Nanobody variants against yeast RAM2

The target is protein farnesyltransferase/geranylgeranyltransferase type-1 subunit alpha (RAM2) from Saccharomyces cerevisiae.

Target sequence: MEEYDYSDVKPLPIETDLQDELCRIMYTEDYKRLMGLARALISLNELSPRALQLTAEIIDVAPAFYTIWNYRFNIVRHMMSESEDTVLYLNKELDWLDEVTLNNPKNYQIWSYRQSLLKLHPSPSFKRELPILKLMIDDDSKNYHVWSYRKWCCLFFSDFQHELAYASDLIETDIYNNSAWTHRMFYWVNAKDVISKVELADELQFIMDKIQLVPQNISPWTYLRGFQELFHDRLQWDSKVVDFATTFIGDVLSLPIGSPEDLPEIESSYALEFLAYHWGADPCTRDNAVKAYSLLAIKYDPIRKNLWHHKINNLN

Starting nanobody binder, numbered sequentially along the chain: EVQLVESGGGLVQAGGSLRLFCAASGRIFSIYAMAWLRQAPGKRREWVALITSGGSTDYADSVKDRFTISRDNAKNTVSLQMNSLKPEDTAIYFCARDLTYYYDSSGYEFDYWGQGTQVTVSS

The two are predicted to dock like this:
């Protein structure tokens, strides 16, 4: 850690009418001095090694301040333009950012700053990003900001070659991980211009296998619905998915609608919801959709009964 | 900043043993794969051994069963135990941070290198 001389800098005091970005900060005398120096150097537009170090100290204790991140970016952009080795300079900044990330795993400004660094980088590498992404997903496999950054990387690098296998591995580890299911859809939407019939058939089989393992898991049912909506012109699976989903509800559609006590248990209320949605899209099957929504309202998902009644009312 | 410093080199007779160490700086050491490479006089640098962040290892055929790579994430060190040394093992040995551990690749990609440590095996 380098110590710099700031004796030529007069710290600017904290204003008594604080802005939102400052009003939630606990002020010690040391932190008031750091912020006072930062305000002074920002007003001078000083883009120097001491200013860079000052931003690191402030981020260490107050990582949520957008103004300090923006100032640091301006310093880095200036200093890299003067560097003999721009690639090395920005790689050192990315290493520093990895350390900040480990200390602040829920801070989303880190990922926005990281995008800015990669856009500035003359030779960015997806391989260089993977260790920190793996660590952060392993720590919290549902961290929205880390997943959003990984998706951004796939698009930025135009590189999806590992993403289907990665989503599959995470689903094998935790079949309920909706972030992994969502990332699998992201792959199919973005990775290929043309998806073969073999690939679509294999994907249907993957979805059905995962539903069969845990039929009352909402994630693969939502995924199946989304996959069918997105690719329905090319799928030709309507009877197959209907037959499959029906296996999880038994004979409930052939029974009279009575009191909840008279209706049997079913393996999946999500199967019933999927079928209702599927049948509601075609006037020829509308009566089946109405009955399925009615059964959801009465027994199989009564907490959301007002939603099901609304769905029935909207069928034309 | 990542810095890699090798140590433990020296002169040893054929059939002897030597242990190399690589000290790495920074808290993020544990999330990277690490490798040893070597360069004999007048020859190209060649890969010797790799250890992943999770502890899985791989070796060049020429050193397999004689060399053992290990790591201590608490101390930020990687070591290379070299047994049954041959004159052909004479080289400068380098520690490197390896980016290829996440991909099936015929090529290895390294972003940081140490200065190297000399190993000399006399006949």
């Amino acid at each position: 850690m380098e110590e710099y001389d700031y004796s030529d800098v007069k710290p600017l005091p904290i204003e008594t009418d604080l802005q939102d970005e400052l009003c939630r900060i606990m002020y010690t005398e040391d932190y008031k001095r750091l912020m006072g120096l930062a305000r002074a150097l920002i007003s001078l537009n000083e883009l120097s090694p001491r200013a860079l170090q000052l931003t690191a100290e402030i981020i260490d204790v107050a990582p949520a301040f957008y103004t300090i991140w923006n100032y640091r970016f301006n310093i880095v952009r200036h200093m890299m333009s003067e560097s003999e080795d721009t690639v090395l300079y920005l790689n050192k900044e990315l290493d520093w950012l990895d350390e900040v990330t480990l200390n602040n795993p829920k801070n989303y400004q880190i990922w926005s700053y990281r995008q800015s660094l990669l856009k500035l980088h003359p030779s960015p590498s997806f391989k260089r990003e993977l260790p920190i992404l793996k660590l952060m997903i392993d720590d919290d496999s549902k961290n929205y900001h880390v997943w959003s950054y990984r998706k951004w990387c796939c698009l930025f690098f135009s590189d999806f070659q590992h993403e289907l296998a990665y989503a599959s591995d995470l689903i094998e580890t935790d079949i309920y991980n909706n972030s992994a299911w969502t990332h699998r859809m992201f792959y199919w939407v973005n990775a290929k211009d043309v998806i073969s019939k073999v690939e679509l058939a294999d994907e249907l089989q993957f979805i059905m296998d995962k539903i069969q393992l845990v039929p009352q898991n909402i994630s693969p049912w939502t995924y199946l619905r989304g996959f069918q909506e997105l690719f329905h012109d090319r799928l030709q699976w309507d009877s197959k998915v209907v037959d499959f989903a029906t296996t999880f509800i038994g004979d409930v559609l052939s029974l009279p609608i009575g009191s909840p006590e008279d209706l049997p248990e079913i393996e999946s209320s999500y199967a019933l919801e999927f079928l209702a949605y599927h049948w509601g899209a075609d006037p020829c099957t509308r009566d089946n959709a109405v009955k399925a929504y009615s059964l959801l309202a009465i027994k199989y998902d009564p907490i959301r009964k007002n939603l099901w009644h609304h769905k029935i009312n909207n069928l034309n | 900043e990542v810095q890699l410093v090798e140590s433990g080199g020296g002169l040893v007779q054929a059939g002897g043993s030597l242990r190399l160490f690589c000290a790495a700086s920074g808290r993020i050491f544990s999330i990277y794969a690490m490798a040893w490479l070597r360069q004999a006089p007048g020859k190209r640098r060649e890969w010797v051994a790799l250890i992943t962040s999770g502890g899985s290892t791989d070796y060049a055929d020429s050193v397999k069963d004689r060399f053992t790579i290990s790591r201590d994430n608490a101390k930020n060190t990687v070591s290379l135990q070299m047994n049954s040394l041959k004159p052909e093992d004479t080289a400068i040995y380098f520690c490197a941070r390896d980016l290829t551990y996440y991909y099936d690749s015929s090529g290895y990609e390294f972003d940081y290198w140490g200065q190297g440590t000399q190993v000399t095996v006399s006949s």

All structures and binding effects here are computational predictions, not experimental measurements.

1. Does the R27F, S30K, Y32W variant in the binder's CDR1 enhance binding to the target? Prediction: Yes, greatly. The starting design has no reliable placement on the target, whereas this variant does. W32 rests against target R128 and P131, F27 grazes target E99, and K30 finds no lasting partner. The larger ring of W32 may cover this helical surface better, but no single mutation can be credited. The variant becomes the parent, the design on which further mutations are made.

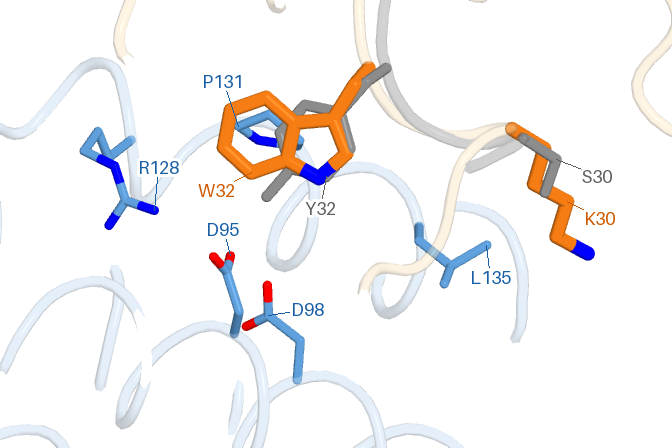
Y32W and S30K with target D95, D98, R128, P131 and L135, showing old side chains in gray, new ones in orange and target residues in blue. These views use one predicted model apiece and draw its polar contacts as dashes; a bond that most other predictions lack is treated as absent in the text.

2. What is the expected binding outcome of G26V with I31H in CDR1? Prediction: Probably greatly diminished binding. In the parent, G26 brushes target D95, and I31 sits against the nonpolar target residues P131, I132 and L135. The variant cannot be placed reliably. A polar histidine may suit that patch poorly, or valine may restrict a loop shape that glycine allows. The parent is kept.

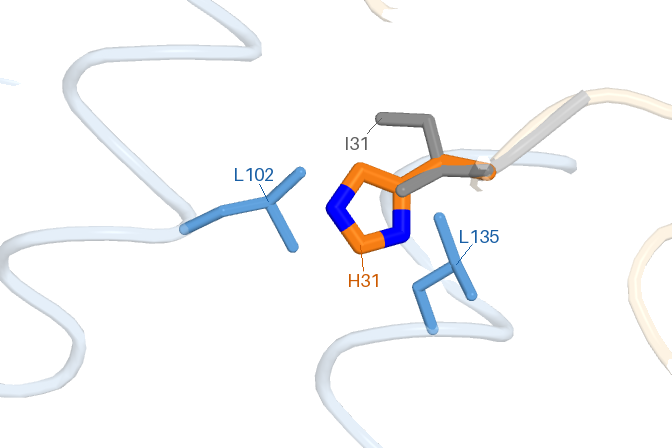
I31H with target L102 and L135, the old binder overlaid on the new pose.

3. Is G54E in CDR2 favourable or unfavourable for binding? Prediction: Neither; it looks neutral. G54 has no regular partner, and the glutamate only skims target K134. Binder Y101 gains packing against target K127 and H162, while binder E1 approaches the like-charged target E2. These changes may be minor or may cancel. The parent stays.

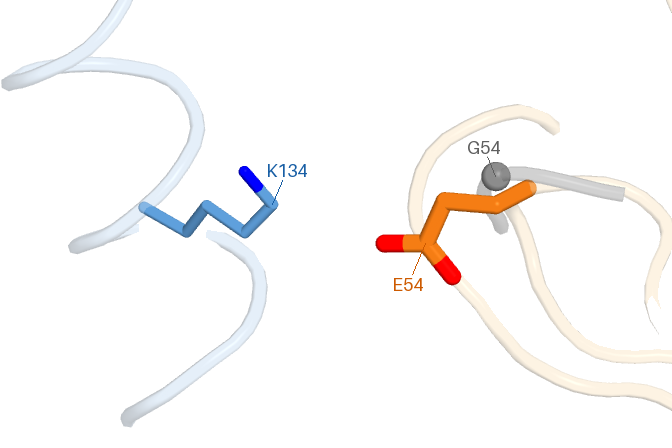
G54E with target K134.

4. Does the Y102P, Y108T variant in CDR3 enhance binding? Prediction: Yes, it enhances binding. Y102 lies against target L130 and H162, contacts that proline gives up, and position 108 engages the target in neither form. Binder Y103, however, now settles against target Y166. Proline may stiffen the loop in a shape that presents this neighbouring ring, though its effect is not isolated. Both mutations are carried forward.

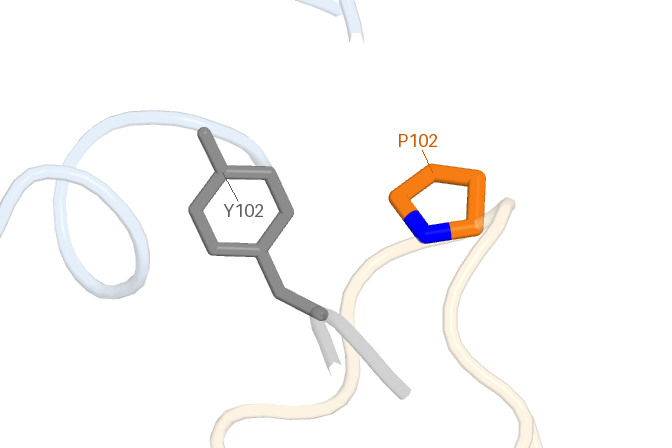
Y102P, with the old binder overlaid on the new pose.

5. What is the expected binding outcome of L99E in CDR3? Prediction: Probably much weaker binding. L99 leans on target R128, and with glutamate the binder has no dependable position. An acid beside arginine might seem attractive, but leucine probably covers the hydrocarbon part of that side chain, where burying a charge would be costly. L99 is retained.

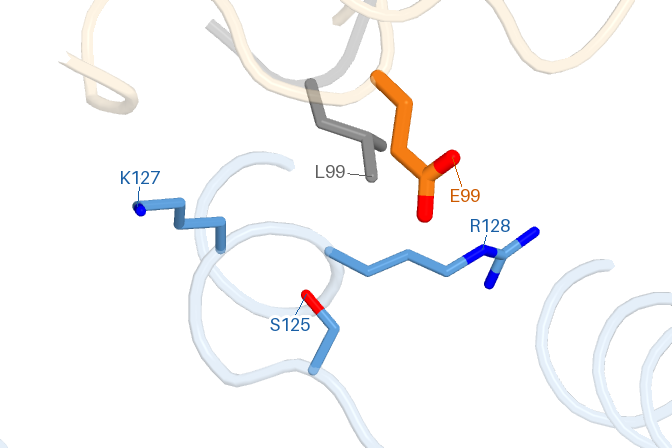
L99E with target S125, K127 and R128.

6. Is S53T in CDR2 favourable or unfavourable for binding? Prediction: Neither; it looks neutral. Neither small hydroxyl side chain holds a contact with the target. Binder Y101 gains a hydrogen bond to target E163, and binder Y112 meets target N91, without evident benefit. The parent is unchanged.

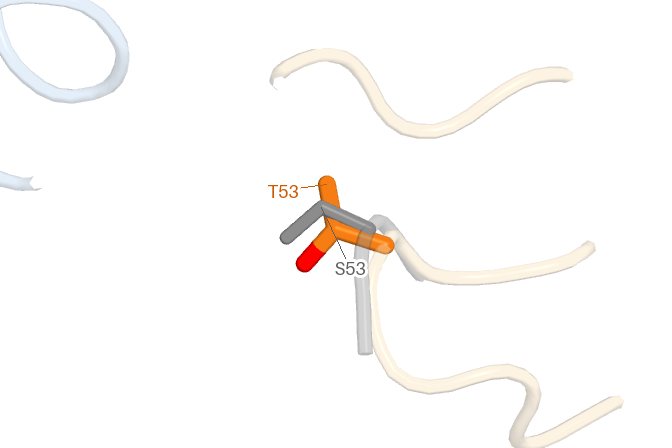
The binder's S53T mutation in close-up.

7. Does combining I28L in CDR1 with D58Y in CDR2 enhance binding? Prediction: No, binding is essentially unaltered. Leucine lies against target D98, E99 and L102 just as its isomer does, and position 58 stays unengaged. Binder I31 gains contact with target D98, but binder Y103 leaves target Y166 and binder D111 loses its salt bridge to target R128. This variant is set aside.

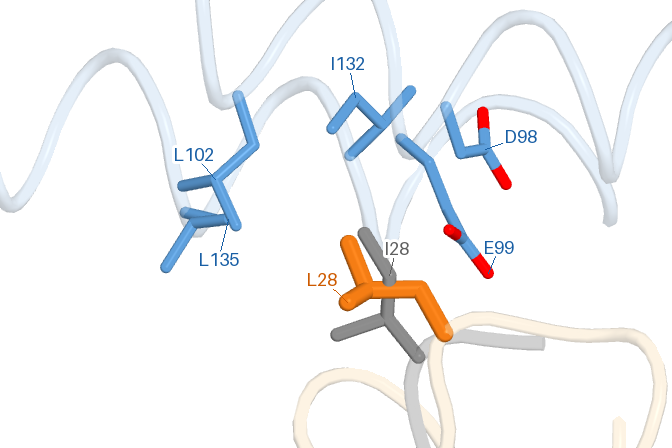
I28L with target D98, E99, L102, I132 and L135.

8. What is the expected binding outcome of G54E in CDR2 with S106I in CDR3? Prediction: Probably unchanged binding. E54 again just reaches target K134, and position 106 has no stable partner before or after. Binder E1 meets target K92, and binder Y101 and D104 gain hydrogen bonds to target E163 and H162, respectively. Such bonds may do little more than replace bonds to water. The parent stands.

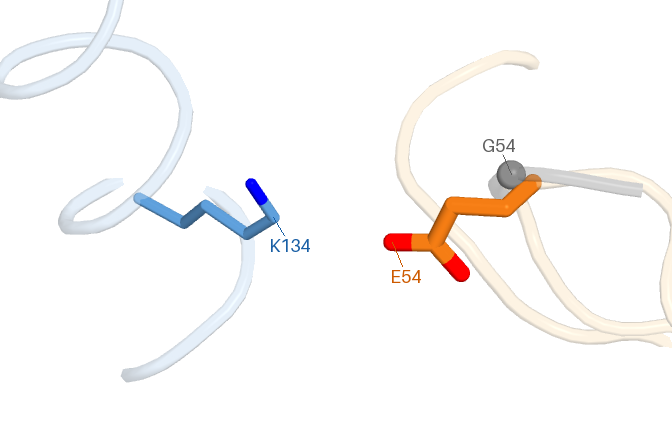
G54E alongside target K134.

9. Is Y101T in CDR3 favourable or unfavourable for binding? Prediction: Favourable. Tyrosine contacts target L130 and H162, while threonine keeps only L130. Binder D104 also gains packing against target K127. The smaller side chain may let the loop settle and bring that aspartate closer to the oppositely charged lysine. Y101T joins the parent.

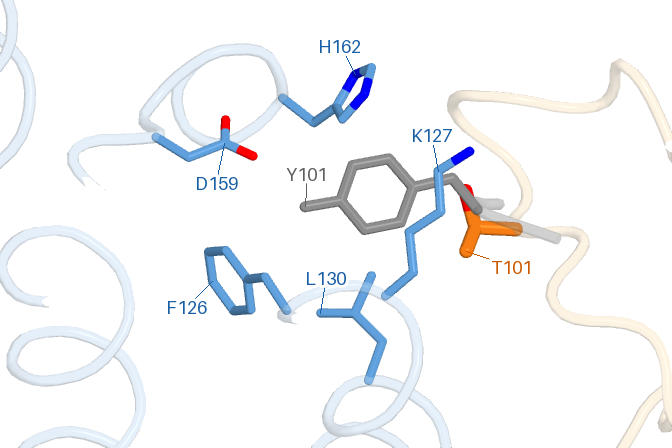
Y101T with target F126, K127, L130, D159 and H162.

10. Does the binder variant F27K, I31V, Y103Q, Y112D enhance binding? Prediction: No, it sharply reduces binding. In the parent, F27 rests on target D95, and I31 on the nonpolar patch. Y103 lies along target H162, A165, Y166 and D169, hydrogen bonding to D169 and, through its backbone, to H162. Y112 contacts target L88 and hydrogen bonds to target D95 and the N91 backbone. The variant has no convincing bound arrangement. Lost aromatic surface and a new acid near target D95 are plausible causes, but cannot be separated. None is kept.

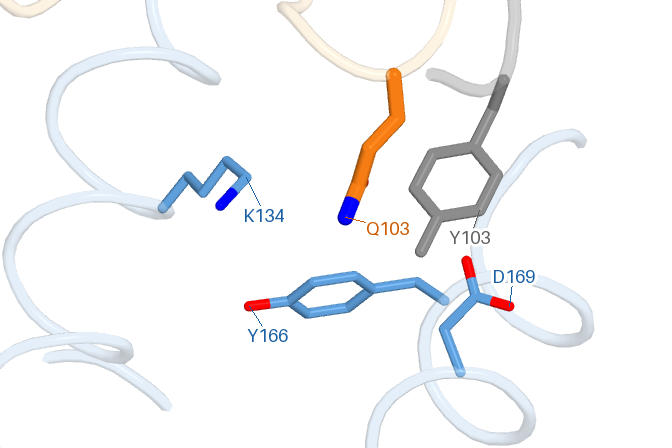
Y103Q with target K134, Y166 and D169, the old binder overlaid on the new pose.

11. What is the expected binding outcome of binder mutations I31M, W32M, T101V, D104Y and D111W together? Prediction: Probably greatly diminished binding. The parent's I31 and W32 cover the area around target P131, and its T101 touches target L130. Its D104 and D111 form salt bridges with target K127 and R128, respectively. No trustworthy placement remains in the variant. Removing both acids while reshaping the nonpolar contacts may be responsible, though no mutation can be singled out. The parent is kept.

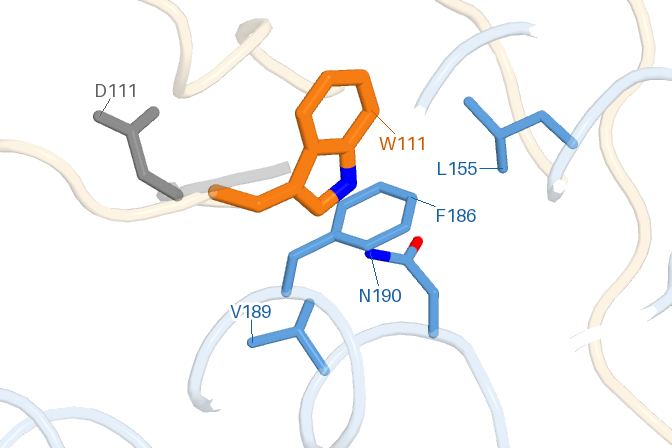
D111W with target L155, F186, V189 and N190, the old binder overlaid on the new pose.

12. Is the binder combination I28L, T52R, G54E, D58Y and S106I favourable or unfavourable for binding? Prediction: Favourable. L28 preserves the contacts with target D98, E99 and L102, and the other positions have no persistent partners before or after. Binder V2 leaves target D95, and binder Y103 loses its backbone bond to target H162 and its packing with Y166. The contacts do not explain the gain. Only T52R is absent from the neutral variants 7 and 8, but the combination could matter as much. All five are carried forward.

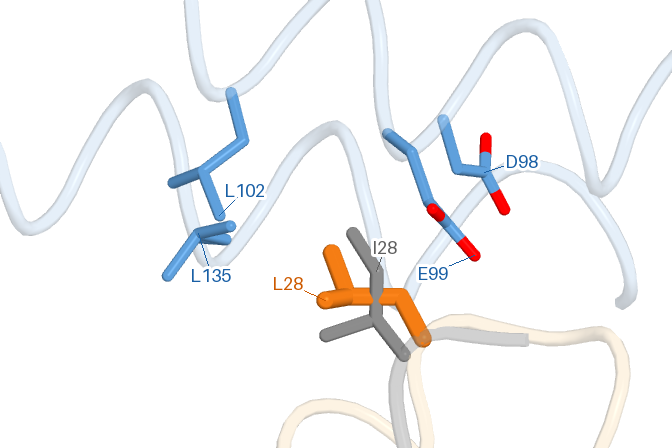
I28L with target D98, E99, L102 and L135.

13. Does A35S in CDR1, with S105E and I106L in CDR3, enhance binding? Prediction: Yes, slightly. None of these positions engages the target consistently in either form, so the effect is probably indirect. Binder I31 gains packing with target D98, and binder Y103 with target Y166 and D169, while binder Y112 loses packing with target D95. This variant becomes the parent.

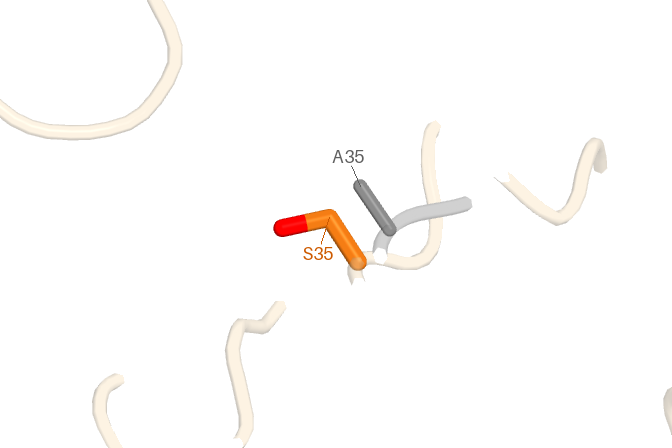
The binder's A35S mutation in close-up.

14. What is the expected binding outcome of S53Y in CDR2? Prediction: Probably unchanged binding. Serine has no regular partner, whereas the longer tyrosine lies against target K134 and hydrogen bonds to D138. Binder L99 also reaches target K127. The salt bridge from binder D111 to target R128 disappears, perhaps offsetting these gains. S53 stays.

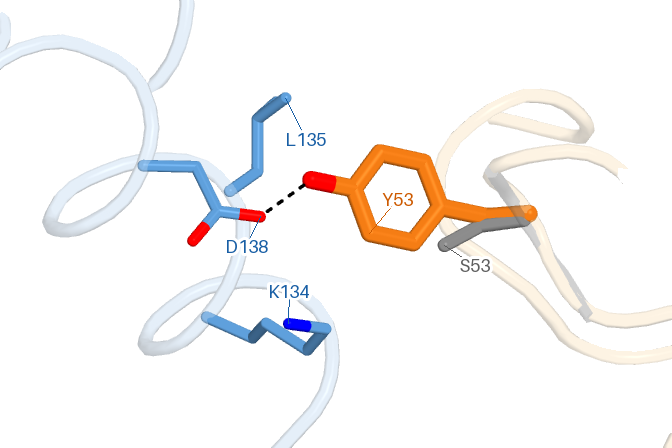
S53Y with target K134, L135 and D138.

15. Is S53E with E54S in CDR2 favourable or unfavourable for binding? Prediction: Neither; it looks neutral. Both positions are unengaged in the parent. Moving the acid to 53 creates packing and a salt bridge with target K134, while S54 remains free. Binder I31 loses target D98, however, and binder Y103 loses packing with target Y166 and D169, which may balance the new pairing. Neither mutation is adopted.

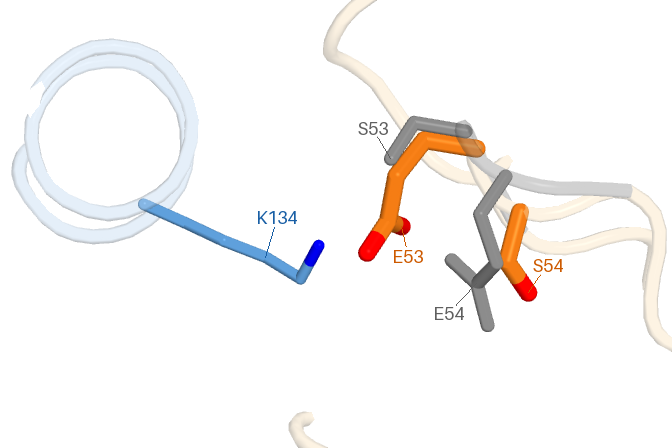
S53E and E54S with target K134.

16. Does the T100V variant in CDR3 enhance binding? Prediction: No, binding is about the same. A methyl replaces a hydroxyl at a position with no sustained target contact either way. Binder V2, T101 and Y112 gain packing with target K92, L130 and D95, respectively, while binder I31 and Y103 part from target D98 and Y166. This looks like an even exchange, and the parent remains.

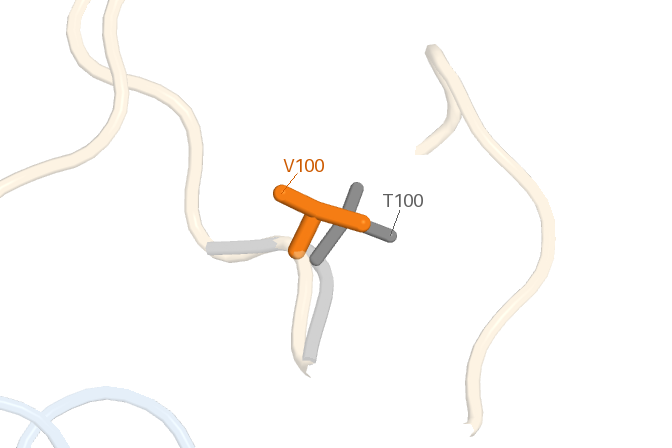
The binder's T100V mutation in close-up.

17. What is the expected binding outcome of S35N in CDR1? Prediction: Probably slightly diminished binding. Neither residue maintains a target contact. Binder L99 gains target K127, and binder T101 gains target L130 and H162, so the contacts do not account for the decline. Asparagine may fit the binder's own structure less well than the smaller alanine or serine. S35 is retained.

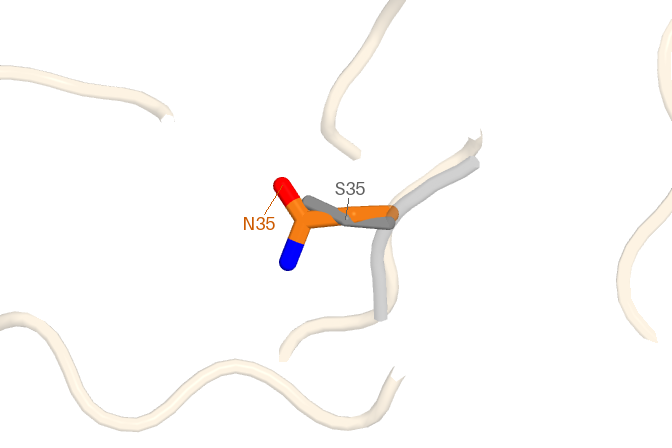
The binder's S35N mutation in close-up.

The best design overall is variant 13, which accumulates the mutations of variants 1, 4, 9, 12 and 13. It has a confidently modelled interface and is predicted to bind far better than the start.

Final sequence: EVQLVESGGGLVQAGGSLRLFCAASGFLFKIWAMSWLRQAPGKRREWVALIRSEGSTYYADSVKDRFTISRDNAKNTVSLQMNSLKPEDTAIYFCARDLTTPYDELGTEFDYWGQGTQVTVSS

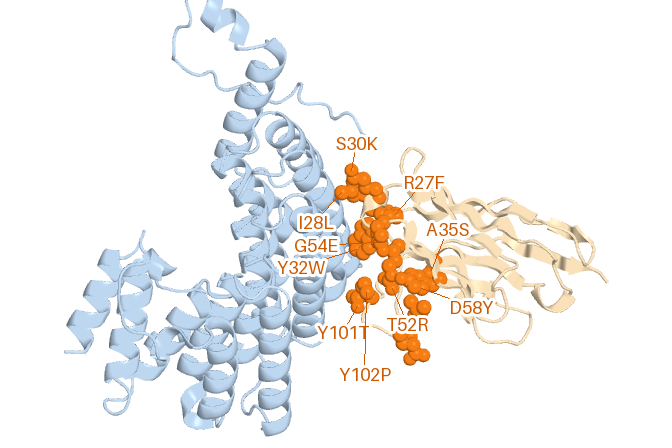
The final complex, with the target in pale blue, the binder in pale orange and side chains that differ from the start as orange spheres.

Against this helical face of RAM2, the predictions favour a binder that works through CDR1 and CDR3. In CDR1 they favour nonpolar side chains: F27 against target D95, leucine or isoleucine at 28 against target D98, E99 and L102, I31 on target P131, I132 and L135, and W32 over target R128 and P131.

In CDR3 they favour L99 against target R128, threonine over tyrosine at 101, and possibly proline at 102. Tyrosines suit 103, which lies along the target helix from H162 to D169, and 112, which hydrogen bonds to target D95. Complementary charges complete the interface: binder D104 and E109 pair with target K127, binder D111 with target R128, and binder R97 with target D95. Several of these preferences rest on modelled contacts or grouped mutations rather than isolated changes.

The predictions argue against an acid at binder position 99, against G26V and I31H together, against replacing several aromatic or salt-bridging residues at once and, mildly, against asparagine at 35. Adding contacts from CDR2 to target K134 brings no predicted gain by itself.